The target is 3908_t:CDS:1, from Glomeromycetes, or possibly one domain of it.

Target sequence: MTETATITNTQAKGSKAKVVVDREKTCPFLLRMFCKEGGHHSITDYSTERQPTEDEVQIYTWKDATLKELANLLKEINPEAQRMAARLSFKLVYQDNVRGRYVFKDLGMVMNNRSTTEEDTTLDDARFVIGDFLDVALSHGPQFTRNTNERRGNA

Starting minibinder: MSKLIKKLSKLSKKDFEEIAELVEQQDKFMEDMEKGPKDAKNPSEELASKIYQLSKKVGLSPILLVNFAIAVYEAKQ

The two are predicted to dock like this:
């Protein structure tokens, strides 16, 4: 039950209700994710004829999937994502209409050892369009693989 | 992974086959929609309903169910 149970209309108003997907009646779509340890791929790895397919994970999902839900699925696939200090950083990969180039949009991070505000972001919140990709970076401690900045341990 | 596989073991061979079949039909339906006359049946509601039913039966979220049911079926080919 949501905090607005009395107004849980499907899409009723332009006010900012989250998009509601009825997964019982909505077929999932295919999402291509490109997952890499140690950092994101370069945007130059993406073109119409080439993606970093060595790192590809294909999943069926819905537009109401959150980054947390996607991270949980990735943990079932990759044991390195299950470590307590593991962090998954998500970027949307989409083609810019102006020049046809691929562009990244930062979506945020999901961490195993703490919550983040971005973990509840849905694909719809991110303006995902079927055909877009996600680029996912897996990193983890110690705070030194290193060099992360030293202040990361404070968050 | 072993907890996920334990839950998936509640599905019969037929359950895995039906999910894989419906996914294939959905993929073909989407291809056919781009080509011409729209005689093909749309399997989307049946697929969505089947995913939901099986997710409840085994206690997995729909996203885990569909993705790992396909993976198990394909591994057995």

Every structure and binding outcome here is a computer prediction, not a lab measurement.

## Mutant 1: Q26Y, A48T, I63V

The binder's Gln26 rests on the target's Cys27, Ala48 on Lys25 and Thr26, and Ile63 on Thr61, Trp62, Glu69 and Leu73. After these swaps, how does predicted binding compare with the starting design's?

Result: It is far worse, and no reliable bound structure emerges. Two side chains grow and one shrinks, and any of them could spoil the fit. The start remains the working design.

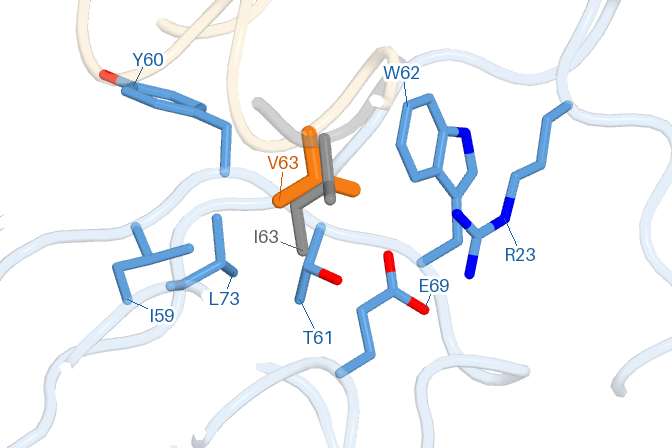
I63V near the target's Thr61, Trp62 and Leu73, with the old side chain gray, the new one orange and target residues blue. Dashes in these pictures mark polar contacts in a single prediction; the text counts only contacts that most of the models share.

## Mutant 2: V66A

The binder's Val66 only grazes the target's Tyr60. Is the alanine mutant predicted to bind worse than the working design?

Result: Yes, much worse. Ala66 brushes the target's Pro28, and the binder's Val23 loses Tyr60. Valine's bulk may brace the binder's helices, holding other side chains in position.

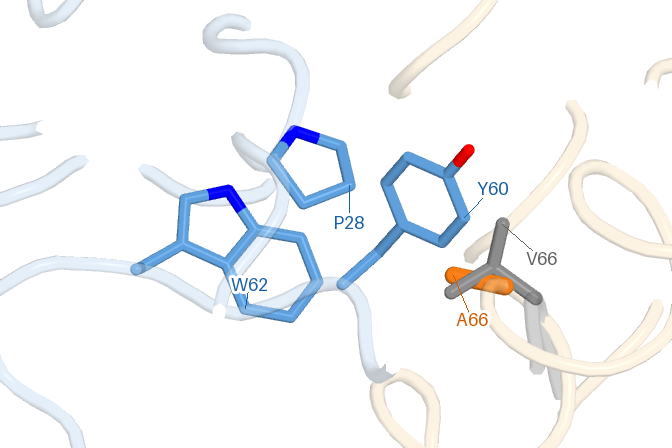
V66A with the target's Pro28, Tyr60 and Trp62.

## Mutant 3: L64M, F68L

On the binder's fourth helix, Leu64 touches the target's Leu73, while Phe68 lies against Glu76 and Ile77. Do these swaps weaken predicted binding?

Result: No, they strengthen it, making this the working design. Met64 spans the target's Asn72, Leu73 and Glu76, Leu68 keeps only Glu76, and the binder's Ser2 gains a hydrogen bond to Glu76. Flexible methionine may follow the target helix better, though either swap could be responsible.

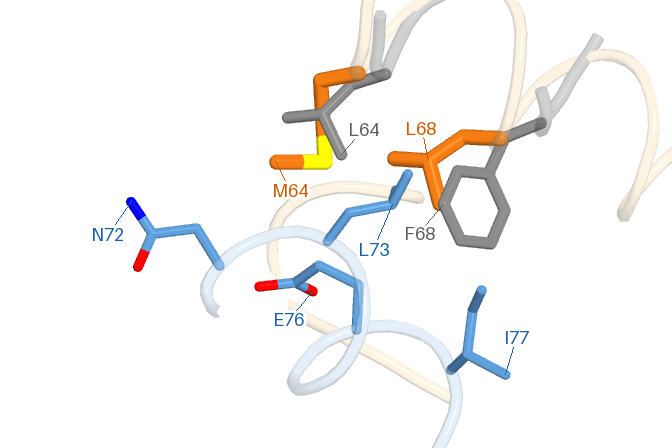
L64M and F68L beside the target's Asn72, Leu73, Glu76 and Ile77.

## Mutant 4: S2R, N67Y

The binder's Ser2 hydrogen-bonds to the target's Glu76. Asn67 nestles against the target's Ile59, Tyr60 and Leu73 and hydrogen-bonds to Tyr60's backbone. How does this mutant compare with the working design?

Result: Predicted binding is far worse, with no dependable placement on the target. Tyrosine probably cannot fit where the small amide reaches the backbone, but Arg2 may contribute.

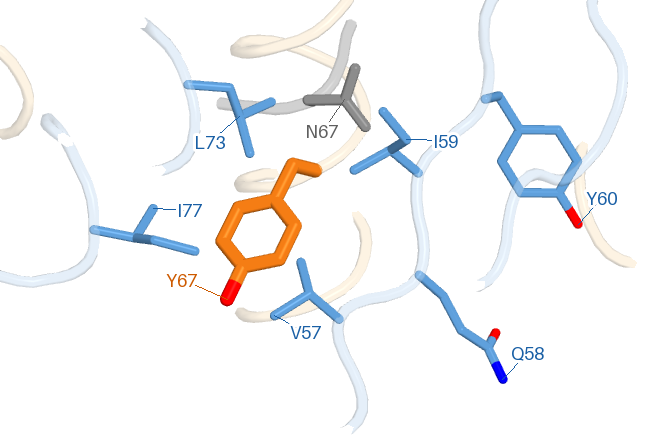
N67Y among the target's Ile59, Tyr60 and Leu73.

## Mutant 5: Q26Y, I70L

The binder's Gln26 meets the target's Cys27, and Ile70 leans on Tyr60. Is this mutant expected to bind worse?

Result: Yes, far worse, and the model cannot settle on a complex. Both mutants carrying Tyr26 fare badly, suggesting the ring is too bulky here.

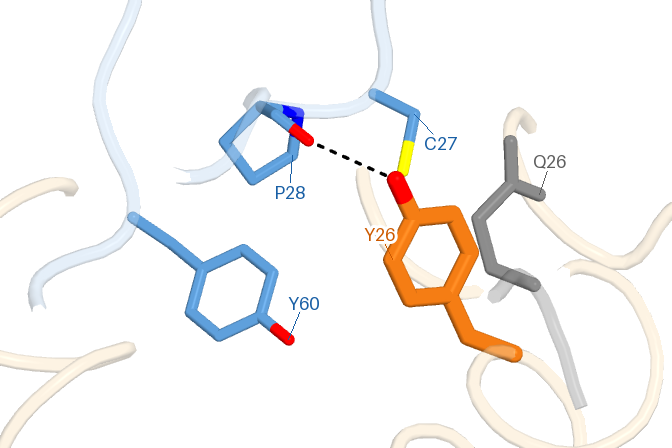
Q26Y near the target's Cys27, Pro28 and Tyr60.

## Mutant 6: I51Y, I63V

The binder's Ile51 touches the target's Pro28, and Ile63 covers Thr61, Trp62 and Leu73. Does replacing both weaken predicted binding?

Result: Yes, sharply, leaving no trustworthy bound structure. Tyr51 may crowd its neighbours, or the shorter Val63 may leave a hydrophobic patch underfilled.

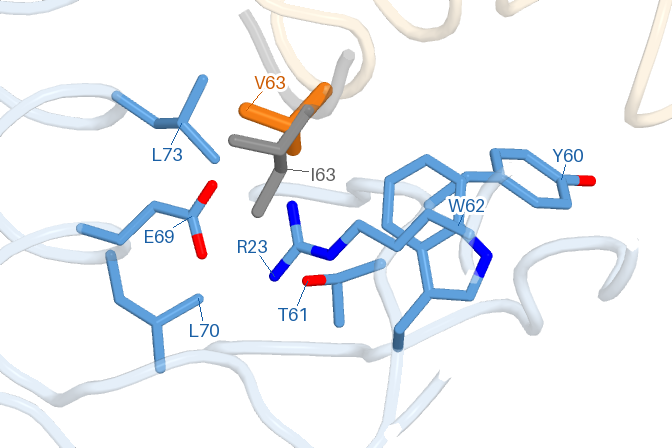
I63V facing the target's Thr61, Trp62 and Leu73.

## Mutant 7: L47R, M64A, N67H

The binder's Leu47 sits on the target's Cys27, Met64 lies along Asn72, Leu73 and Glu76, and Asn67 bonds to Tyr60's backbone. How does predicted binding compare after these swaps?

Result: It is much worse, and the binder's position is uncertain. Each swap is suspect: arginine puts charge at a nonpolar contact, alanine removes packing surface, and histidine may miss the backbone bond.

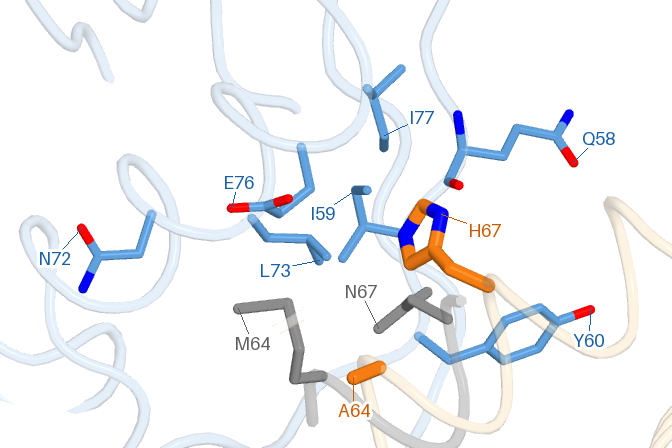
N67H and M64A, overlaid on the earlier pose, with the target's Tyr60, Leu73 and Glu76.

## Mutant 8: V23F, P62V

The binder's Val23 touches the target's Tyr60, and Pro62 rests against Arg23 and Trp62. Is this mutant worse at binding in the model?

Result: Yes, worse. Both new residues keep those partners, but the binder's Ile51 loses the target's Pro28. Phenylalanine may push the helices apart, or the fourth helix may miss proline's rigidity at its start.

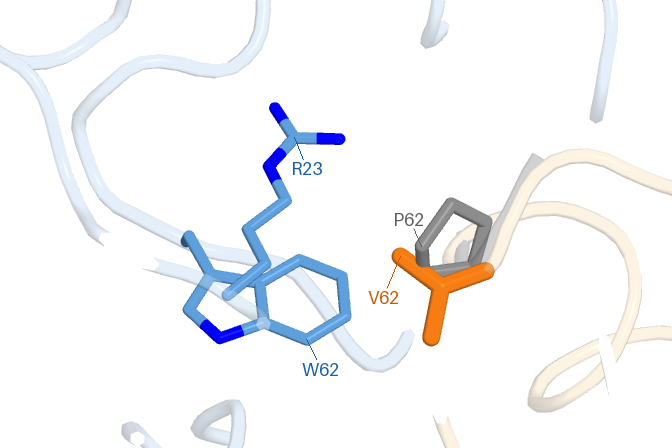
P62V against the target's Arg23 and Trp62.

## Mutant 9: K3R, L47V, S61D

The binder's Leu47 contacts the target's Cys27, while Lys3 and Ser61 have no lasting partner. Do these swaps weaken predicted binding?

Result: Yes, they do. Val47 still touches Cys27, the binder's Ser44 gains a hydrogen bond to that residue's backbone, and Arg3 stays free. However, Asp61 lands near the target's Glu69, and repulsion between the acids may explain the loss.

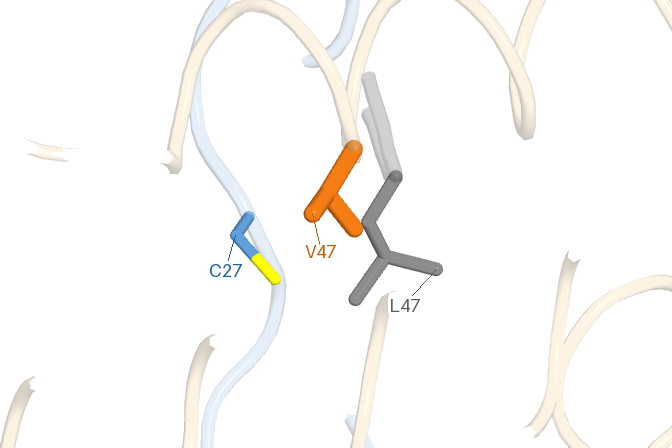
L47V beside the target's Cys27.

## Mutant 10: L4N

Leu4, in the binder's first helix, lies against the target's Glu76. With asparagine here, how does predicted binding compare?

Result: It is better, and this becomes the working design. Asn4 keeps the contact and adds a hydrogen bond to Glu76. The amide likely suits a carboxylate because it can donate a hydrogen bond, which leucine's side chain cannot.

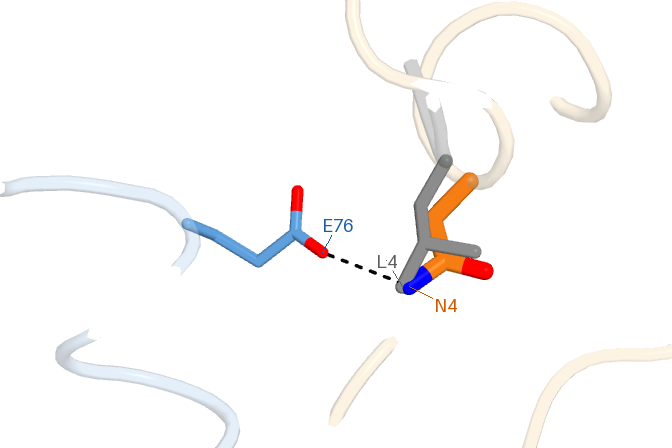
L4N next to the target's Glu76.

## Mutant 11: P43E, S49K, Q53S

The binder's Ser49 shares a backbone-to-backbone hydrogen bond with the target's Glu24. Pro43 and Gln53 make no regular contact. Is this mutant predicted to bind worse?

Result: No, it is better, and all three swaps join the working design. Lys49 keeps the bond and also lies against Glu24, where its positive charge may help. Glu43 and Ser53 remain off the target.

Elsewhere, the binder's Leu22 gains the target's Cys27 and Pro28, Glu45 gains Lys25, and Ile51 loses Pro28. No single swap can claim the credit.

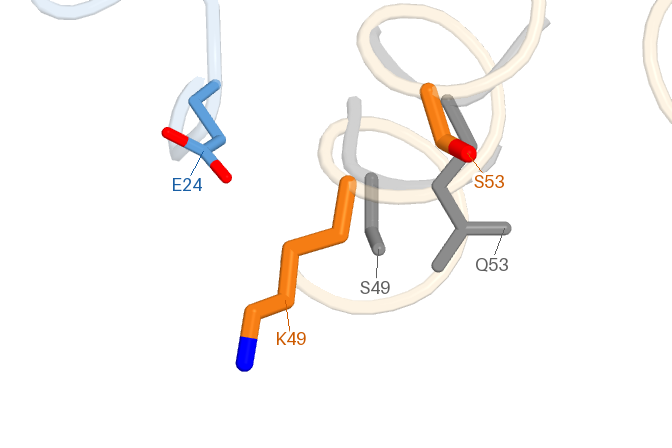
S49K and Q53S with the target's Glu24.

## Mutant 12: F29V

Phe29, in the binder's second helix, has no steady contact with the target. Does shrinking it to valine weaken predicted binding?

Result: No, binding looks about the same. Val29 makes no steady contact either, so the ring appears dispensable for binding. The working design keeps Phe29.

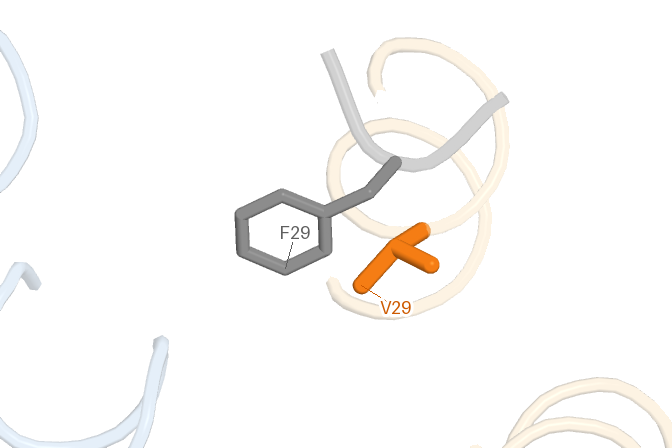
F29V, with the old binder overlaid on the new pose and no target residue near enough to draw.

## Mutant 13: I70L

The binder's Ile70 packs against the target's Tyr60. With this swap alone, how does predicted binding compare?

Result: It is comparable, and Ile70 stays. Leu70 keeps Tyr60, although the binder's Glu45 loses the target's Lys25. Either isomer seems to serve, which points to Q26Y as the likelier problem in mutant 5.

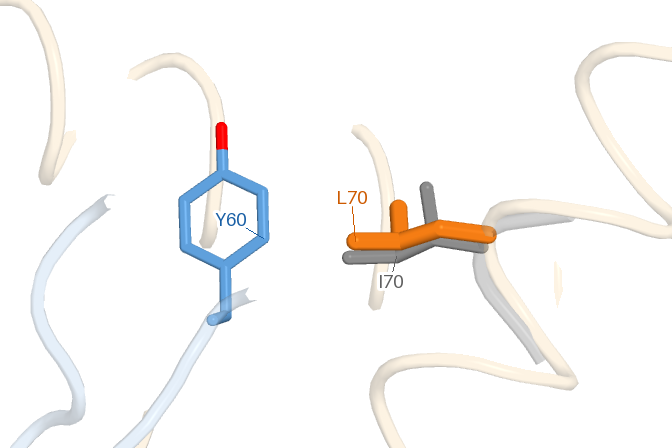
I70L against the target's Tyr60.

## Mutant 14: Q26E, G36L, E74M

The binder's Gln26 now rests on the target's Leu30 and Tyr60, while Gly36 and Glu74 have no steady partners. Is this mutant expected to bind worse?

Result: Yes, far worse. The binder shifts, bringing Leu36 onto the target's Cys27, Pro28 and Tyr60. Glu26 loses its contacts, Met74 makes none, and the binder's Ser2 and Asn4 release Glu76. Charge at position 26 may be unwelcome, or the new leucine may favor a competing arrangement.

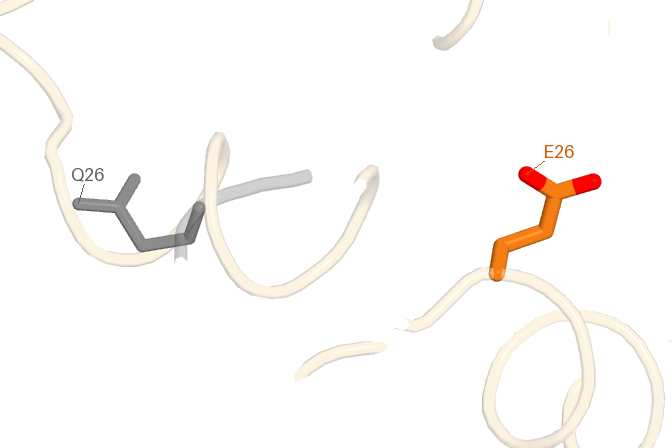
Q26E, with the old binder overlaid on the new pose and no target residue within drawing range.

## Mutant 15: K3E, Q26E, L65H

Of these binder residues, only Gln26 consistently touches the target, at Leu30 and Tyr60. Do the swaps weaken predicted binding?

Result: Yes, greatly, and no convincing complex forms. Glu26 is again a suspect, since burying charge against nonpolar groups is costly. His65 could also disturb the binder's fold.

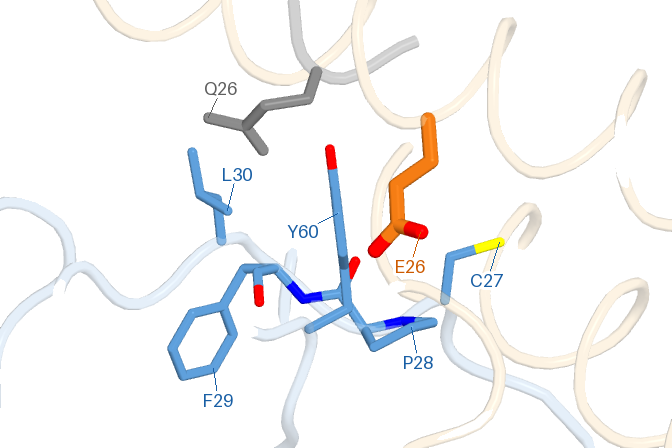
Q26E, overlaid on the earlier pose, near the target's Pro28, Leu30 and Tyr60.

## Mutant 16: Q26I, I63W, M64L

The binder's Gln26 touches the target's Leu30 and Tyr60, Ile63 covers Thr61, Trp62 and Leu73, and Met64 spans Asn72, Leu73 and Glu76. How does this mutant compare with the working design?

Result: Predicted binding is far worse. Ile26 touches the target's Cys27 and Tyr60, Trp63 moves to Leu73 and Glu76, and Leu64 loses contact. Leucine touched the target from this position in the starting design, so bulky Trp63 may be displacing it.

The binder's Asp27, Phe29 and Met30 pick up contacts, but Leu22 and Ala48 lose the target's Cys27, and Leu22 also leaves Pro28.

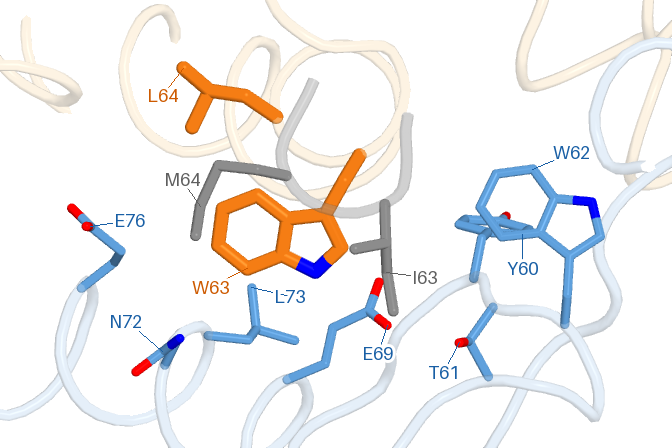
I63W and M64L with the target's Thr61, Trp62, Leu73 and Glu76.

## What this target wants

The best design is mutant 11, carrying L4N, P43E, S49K, Q53S, L64M and F68L. It is predicted to bind far better than the start, with a confidently modelled interface.

Final sequence: MSKNIKKLSKLSKKDFEEIAELVEQQDKFMEDMEKGPKDAKNESEELAKKIYSLSKKVGLSPIMLVNLAIAVYEAKQ

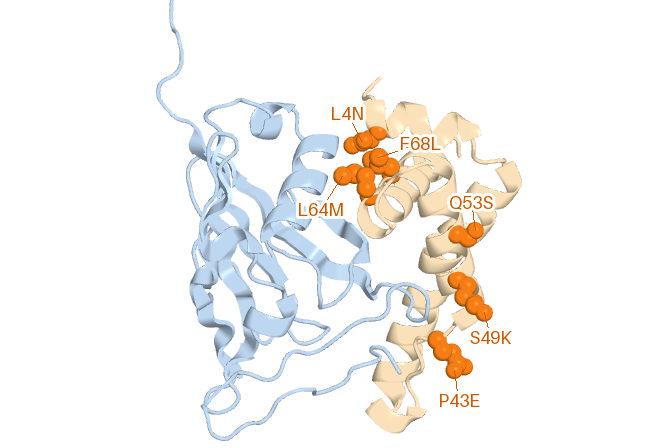
The final complex, with the target pale blue, the binder pale orange and changed side chains as orange spheres.

The predictions favor close packing around the target's Tyr60, Trp62 and Leu73. On the binder, that means Pro62, Ile63, Met64 paired with Leu68, isoleucine or leucine at 70, and Val66 as a likely brace. Asn67 supplies a compact amide for Tyr60's backbone, while Leu22, Val23 and neutral Gln26 pack against the same tyrosine. Every mutant altering binder position 26, 63 or 67 fares far worse, though always with other swaps present.

At the edges, the predictions favor small hydrogen-bond donors, the binder's Ser2 and Asn4, facing the target's Glu76. The target's loop from Glu24 to Pro28 is met by the binder's nonpolar Leu22, Leu47 and Ala48, with Lys49 against Glu24.

They argue against adding large rings at snug contacts, trimming Val66, putting charge at binder position 26, or placing an acid near the target's Glu69.